Antibody Fv designs against a DUF3606 domain-containing protein

The target is a DUF3606 domain-containing protein from Rhodobacterales.

Target sequence: MTWDQIARQPDPALPQLRRRFPRIDRDMIVEVGADKEAAIDKIAERHDLTKREADRELDDLLFAMRLRRVAHESRKAMAD

Starting design, numbered sequentially along each chain: VH: QVQLVESGPALVKPTQTLTLTCSFSGFSEDPDDPNDSWIRQPPGKALEWLALIFFDDFKFYSSSLKTRLTISKDTSKSQVVLTMTNMDPVDTATYYCARGDEGRLMPGSRFELWGRGTLVTVSS VL: QPVLTQPPSASGTPGQRVTISCSGSSSNKDIDDFSWYQQVPGTAPKLLIYGKDYRASGVPDRFSGSKSATSASLAISGLQSEDEADYYCAAFVLNGKLILVFGGGTKLTVL

Backbone model:
């Protein structure tokens, strides 16, 4: 999952995003749009993190989402 | 202090099924989003990844070994279990469990925690 | 099966900078999330570097990493005798399936 993909369809990702970053909301995602650097800045500000800490935490979460997406796609292909 | 401990050591015969358990202890609080892997290392050789289980029960297996492997969790016992069928002498190795934590606002890592390893010997 | 290629050995003297390469054979879309592990003989591996270039907890800043789409590099500056170990890169390969792959390892000797 890339940030750009989340920005286009935030609702499916919002629960997992809020588990990691409780102070994110849909309005913030709409405001920053596909601008990942702006998203990192907002996350850092709202969670009292440095930019590097927020970058790391978002990178880890996006990676975990990419892994799960591969698993879902693999399961769907087997069902067809 | 956090510890991961593999069961064993084990001596198995060819064709038998290996079951390994990784036990977790010493956590001051439960990790939110743990992921756990099994990795093996034949004597004098490279690390080889076997399987991964995510906190939400997604499972991934080495493509060459997937028909022989099952990974699962037993959360009531704080354990992760690997089963490997049809063991062969080439499967003799040290087997490690390892854990990452992807759910926290803190310095994190892919596989920051490793067990000591357990020797599995397969001989006829 | 995807392969991560490392030099089998590397060496340096105390105080020097050494680099260890890790090269993948897959397309840019297939390789994701390089990481580096140190293994002192007789011990379990220890995570050094993960993600973009992040150091694991307790890892000195003389260890650093860099990566491109298909390769990664571990750099050790100010080389010390305790750095003598085996070093492994790892990466995920996301090609319709998920596979974690380790490189063949590099034996670092401190002269």
């Amino acid at each position: 999952m890339t940030w750009d993909q989340i920005a286009r369809q935030p609702d499916p990702a919002l629960p997992q995003l809020r588990r990691r970053f409780p102070r994110i909301d849909r309005d913030m995602i709409v405001e920053v749009g596909a601008d990942k650097e702006a998203a990192i800045d907002k996350i850092a500000e709202r969670h009292d993190l440095t930019k590097r800490e927020a970058d790391r935490e978002l990178d880890d979460l996006l990676f975990a989402m990419r892994l799960r997406r591969v698993a879902h796609e693999s399961r769907k292909a087997m069902a067809d | 202090q956090v510890q991961l401990v593999e069961s064993g050591p084990a001596l198995v015969k060819p064709t038998q099924t290996l079951t390994l358990t990784c036990s977790f202890s010493g956590f001051s609080e439960d990790p939110d989003d743990p992921n756990d892997s099994w990795i093996r290392q034949p004597p004098g050789k490279a690390l080889e990844w076997l399987a991964l289980i995510f906190f939400d029960d997604f499972k991934f297996y080495s493509s060459s070994l997937k028909t022989r492997l099952t990974i699962s969790k037993d959360t009531s016992k704080s354990q992760v279990v690997l089963t490997m069928t049809n063991m062969d002498p080439v499967d003799t190795a040290t087997y490690y469990c390892a854990r990452g934590d992807e759910g926290r606002l803190m310095p994190g890592s892919r596989f920051e925690l490793w067990g000591r390893g357990t020797l599995v010997t397969v001989s006829s | 099966q995807p392969v991560l290629t490392q030099p089998p050995s590397a060496s340096g003297t105390p105080g020097q900078r050494v680099t260890i390469s890790c090269s993948g054979s897959s397309s840019n879309k297939d390789i994701d999330d390089f990481s580096w592990y140190q293994q002192v003989p007789g011990t379990a591996p220890k995570l050094l570097i993960y993600g973009k270039d992040y150091r694991a907890s307790g890892v000195p800043d003389r260890f650093s990493g860099s990566k491109s789409a298909t390769s990664a590099s571990l750099a050790i500056s100010g080389l010390q005798s305790e750095d003598e170990a085996d070093y492994y890169c790892a990466a995920f390969v996301l090609n319709g399936k998920l596979i974690l792959v380790f490189g063949g390892g590099t034996k670092l000797t401190v002269l």

All structures and outcomes here are computed, so every statement about binding is a prediction, not a measurement.

The first variant pairs heavy-chain D33N with light-chain G96R. D33 forms a salt bridge with target R19, while G96 only grazes target V70 and S74. The variant ranks about level with the start, which remains the working design. N33 gives up the bridge and R96 adds no firm contact, suggesting that the R19 pairing is dispensable.

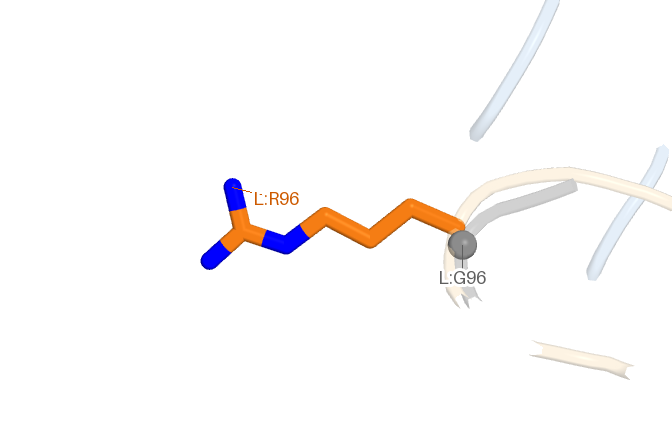
Light-chain G96R, with no target residue near enough to draw; close-ups show old side chains in gray, new ones in orange and target residues in blue. Each close-up shows one of several predicted models, with close polar atoms joined by dashes; the text follows the consensus of the predictions, so the two can differ.

Heavy-chain F54M/light-chain F92M replaces two rings: F54 rests on target L67 and R68, and F92 on target F63 and L67. Predicted binding is essentially unchanged, and neither edit is kept. M54 shifts to A71 and M92 holds only F63, while heavy-chain F60 picks up L67. Flexible methionines and their neighbors may cover this hydrophobic patch about equally well.

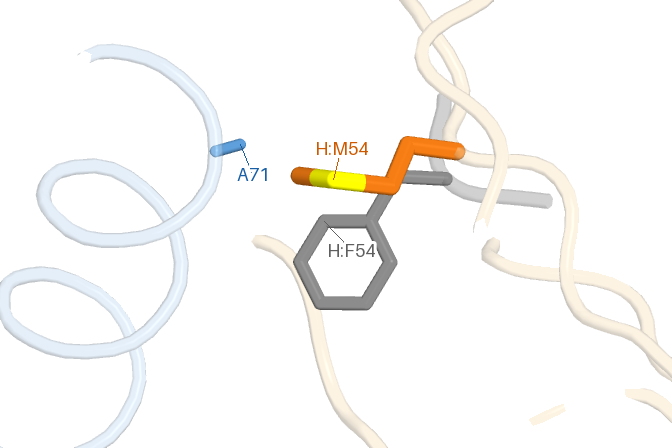
Heavy-chain F54M beside target A71, with the old binder laid onto the new pose.

Light-chain D30G removes a CDR-L1 carboxylate that has no steady contact with the target. This variant ranks higher and becomes the working design. G30 makes no steady contact either, though heavy-chain F60 gains target S74. The contacts do not explain the improvement; added loop freedom or less negative charge might.

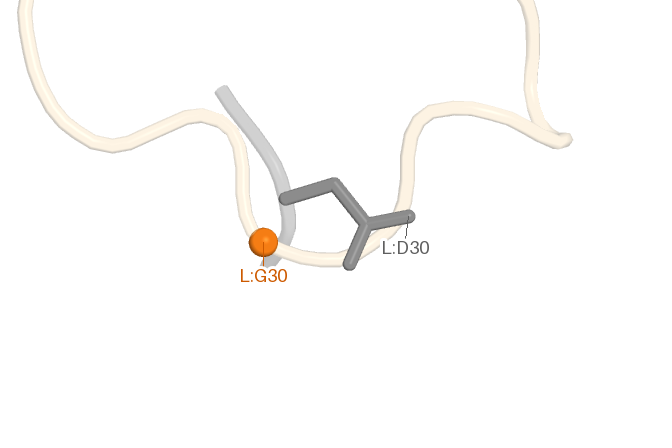
Light-chain D30G, with no target residue close enough to draw.

In CDR-L2, light-chain G51S/D53P changes a glycine that brushes target D59 and an aspartate that bridges to target R52. Predicted binding is weaker, so the pair is dropped. S51 hydrogen-bonds to D59, but P53 loses steady contact, and light-chain K52 ends up near the like-charged target K36. The lost bridge or a stiffened loop may outweigh the new bond.

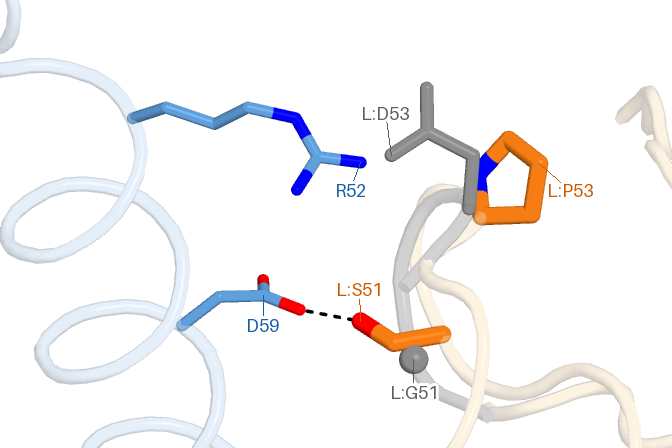
Light-chain G51S/D53P with target R52 and D59.

Next comes heavy-chain L105F/light-chain F92L. L105 has no steady contact in the working design, and F92 lies against target F63 and L67. The variant ranks lower and is set aside. F105 finds no partner, L92 keeps only F63, and heavy-chain E102 loses its backbone hydrogen bond to target R20. Methionine at 92 also gave up L67 with no overall penalty, so that loss alone is an unconvincing cause.

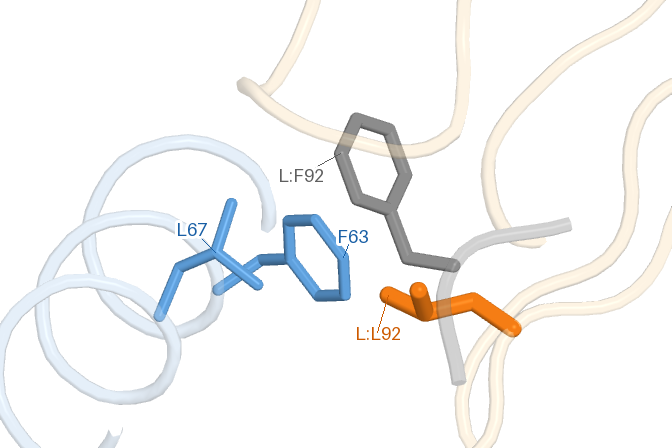
Light-chain F92L with target F63 and L67.

Heavy-chain F60L/light-chain L94V shrinks two hydrophobic residues. F60 covers target A71 and S74, and L94 reaches target R66, L67 and V70. Predicted binding is much weaker, and the working design stands. L60 hardly reaches A71, and V94 retains only V70. Both retreat from the same helix, which probably leaves it poorly covered, though their shares cannot be separated.

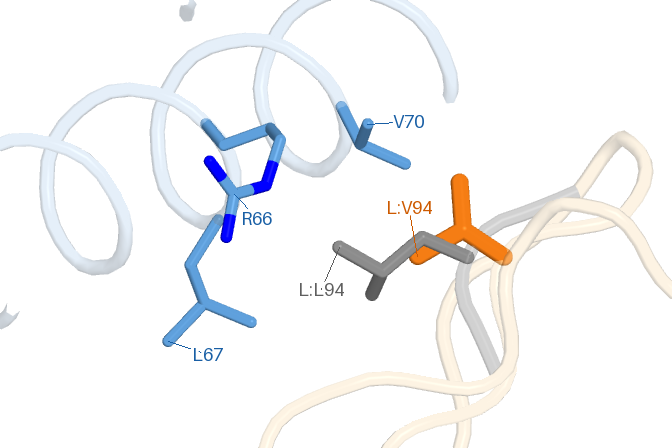
Light-chain L94V with target R66, L67 and V70.

Heavy-chain F58V/light-chain Y50D alters both ends of the site. F58 lies along target R68, A71, H72 and R75, while the framework residue Y50 just touches target R56. The result ranks far lower and is discarded. No reliable pose emerges, so there are no new contacts to read. Losing the broad F58 ring could be responsible, as could placing a charge at 50.

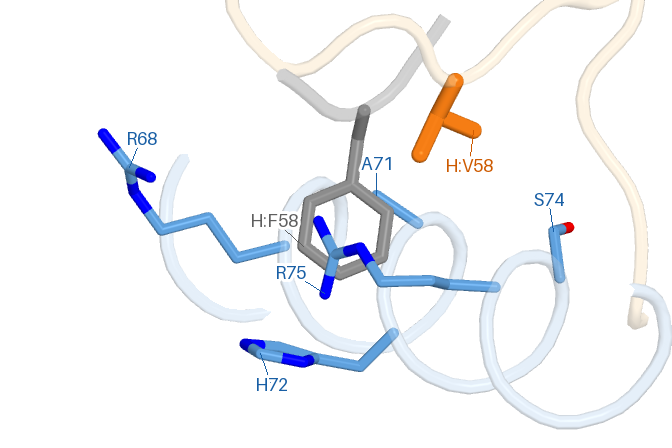
Heavy-chain F58V with target R68, A71, H72, S74 and R75.

Heavy-chain L105W/light-chain L94I returns to the unengaged L105 and to L94, which sits on target R66, L67 and V70. It ranks lower and is not carried forward. W105 reaches target F21, L49 and E57, but I94, like valine earlier, holds only V70. Side chains branched next to the backbone may lack leucine's reach here, although the bulky tryptophan could also be at fault.

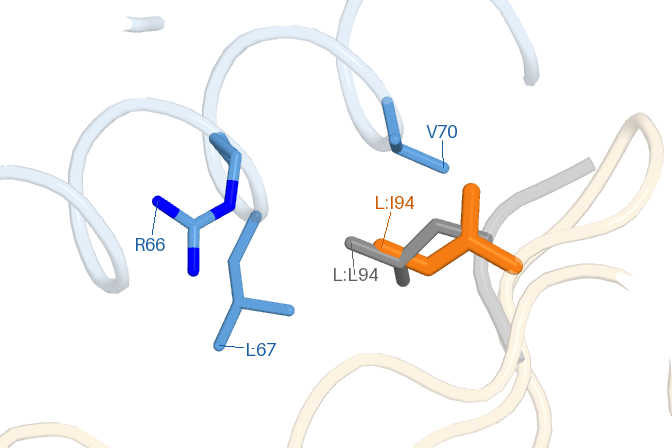
Light-chain L94I with target R66, L67 and V70.

Heavy-chain L105D, made alone, puts a charge on that same loosely placed CDR-H3 residue. The ranking holds about steady, and leucine stays. D105 sits near target E57, a like charge, at no evident cost. This position seems to contribute little, which hints that the earlier losses came from the aromatic bulk or the accompanying light-chain edits.

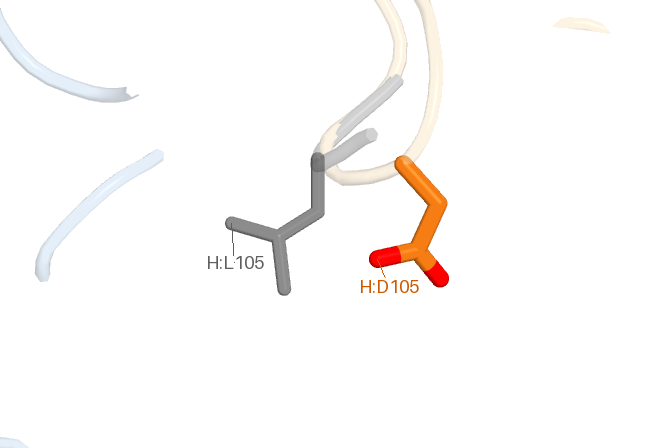
Heavy-chain L105D, with the old binder laid onto the new pose and no target residue near enough to draw.

In heavy-chain E102L/light-chain L98V, the original E102 lies against target A64 and R68 and makes a backbone hydrogen bond to R20, while L98 touches target L67. Predicted binding is stronger, and both edits join the working design. L102 preserves those contacts, and V98 touches V70 as well as L67. Nearby, heavy-chain S109 meets target F63 and heavy-chain R110 bridges to target D59. Leucine plausibly suits the nonpolar surface around A64 better than a carboxylate, but neither edit is tested alone.

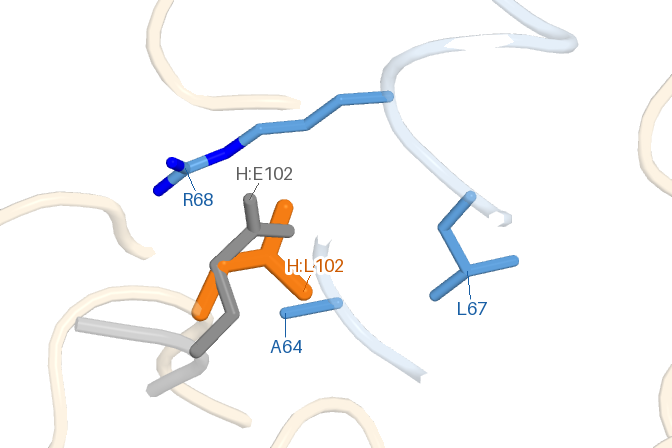
Heavy-chain E102L with target A64, L67 and R68.

Light-chain Y50D now appears by itself, replacing the tyrosine that skims target R56. It ranks far lower, so tyrosine is retained. D50 does form a salt bridge with R56, showing that a new ion pair is no guarantee of improvement. The ring may support neighboring loops, or aspartate may be costly to bury near the target's acidic residues. This edit could also account for the earlier result with heavy-chain F58V.

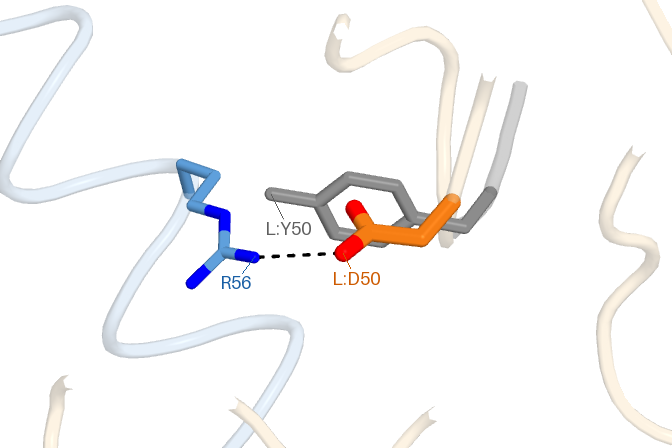
Light-chain Y50D with target R56.

Heavy-chain S109Y enlarges a CDR-H3 serine that rests on target F63. Predicted binding is weaker, and the edit is left behind. Y109 spreads across F63, A64 and L67 and hydrogen-bonds to R68, yet heavy-chain L102 loses target R68 and the bridges from heavy-chain D33 and R110 disappear. The ring probably crowds its neighbors out of useful positions.

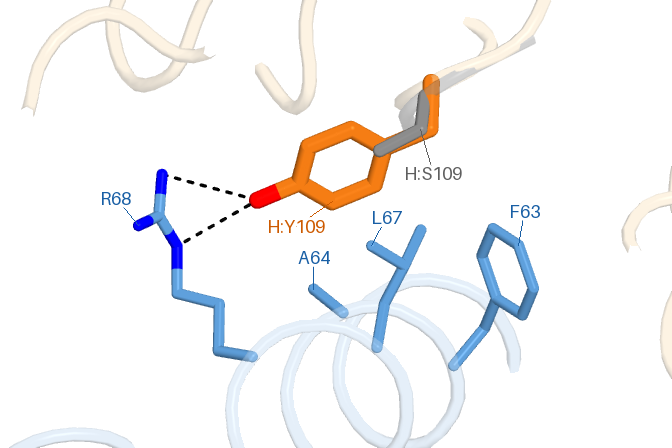
Heavy-chain S109Y with target F63, A64, L67 and R68.

Light-chain Y54D/F92V removes two aromatics. Y54 lies across target R52, D55, R56 and D59, hydrogen-bonding to D55 and the R56 backbone, and F92 covers target F63 and L67. The variant ranks far lower and goes no further. The model finds no dependable pose. Aspartate likely cannot replace the tyrosine's broad surface and may be repelled by D55 and D59, though the small valine may contribute too.

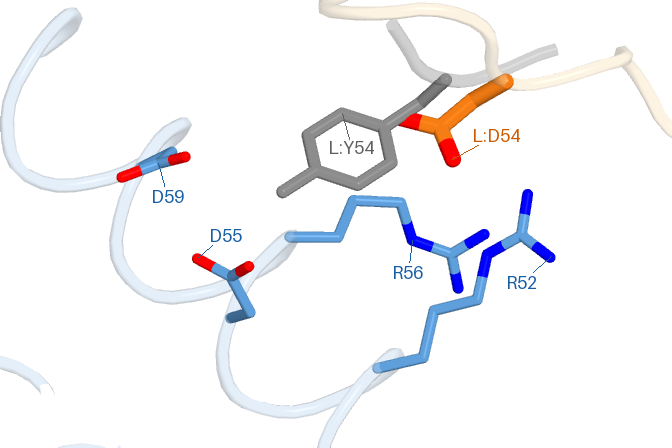
Light-chain Y54D with target R52, D55, R56 and D59.

Heavy-chain D56E/M106R changes D56, at the fringe of target H72 and R75, and M106, which has no steady contact. This pair ranks higher and is taken into the working design. E56 forms a salt bridge with R68 and a backbone hydrogen bond to R75, while R106 only approaches target E57. Heavy-chain F55 also gains target L67, and heavy-chain S109 bonds to target D60. Glutamate's extra reach is a plausible cause, although arginine may help near the acidic patch.

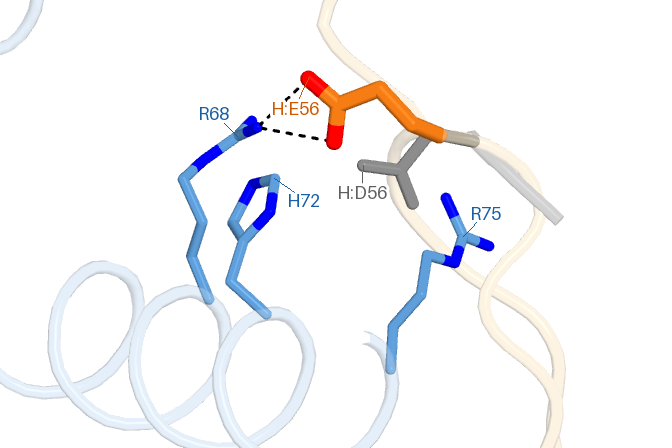
Heavy-chain D56E with target R68, H72 and R75.

Light-chain Y50K/Y54K replaces Y50, in slight contact with target R56, and Y54, which spans target R52, D55, R56 and D59. Predicted binding is weaker, and both tyrosines remain. K50 has no steady contact. K54 still touches R56 and bridges to E57 and D60, but loses the hydrogen bonds to D55, while heavy-chain E56 loses its bridge to target R68. Matching charge apparently does not make up for the two rings.

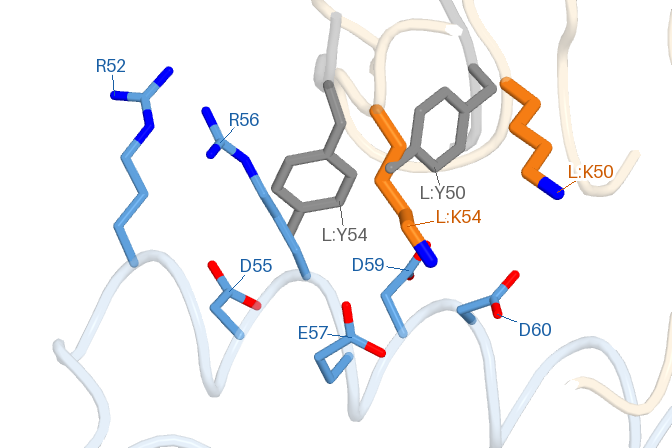
Light-chain Y50K/Y54K with target R52, D55, R56, E57, D59 and D60.

The best design carries heavy-chain D56E/E102L/M106R and light-chain D30G/L98V. It ranks far higher than the start, and its predicted interface is moderately confident.

Final design: VH: QVQLVESGPALVKPTQTLTLTCSFSGFSEDPDDPNDSWIRQPPGKALEWLALIFFEDFKFYSSSLKTRLTISKDTSKSQVVLTMTNMDPVDTATYYCARGDLGRLRPGSRFELWGRGTLVTVSS VL: QPVLTQPPSASGTPGQRVTISCSGSSSNKGIDDFSWYQQVPGTAPKLLIYGKDYRASGVPDRFSGSKSATSASLAISGLQSEDEADYYCAAFVLNGKVILVFGGGTKLTVL

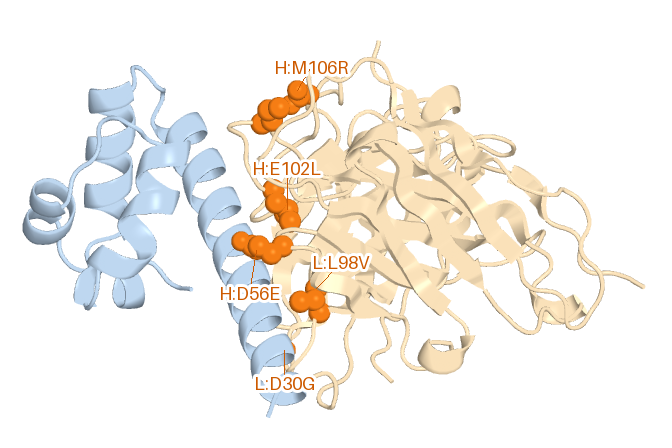
The whole final complex, with the target pale blue, the binder pale orange and side chains that differ from the start as orange spheres.

The predictions favor hydrophobic cover over target F63, A64, L67, V70 and A71. Heavy-chain F54, F55, F58, F60 and L102 supply it together with light-chain F92, L94 and V98. Methionines at heavy-chain 54 and light-chain 92 are tolerated together, but variants that shrink heavy-chain F60 or swap light-chain L94 for valine or isoleucine rank lower, always alongside another edit.

Around that core, the models favor acidic partners for target arginines: heavy-chain E56 for R68, light-chain D53 for R52 and light-chain D32 for R66. Light-chain K52 and heavy-chain R110 answer target D55 and D60. They also favor tyrosines at light-chain 50 and 54, glycine at light-chain 30 and a small residue at heavy-chain 109, while heavy-chain 105 need not be hydrophobic. The changes they disfavor are trading those tyrosines for charges, even when a salt bridge results, and adding bulk to CDR-H3 that displaces existing contacts.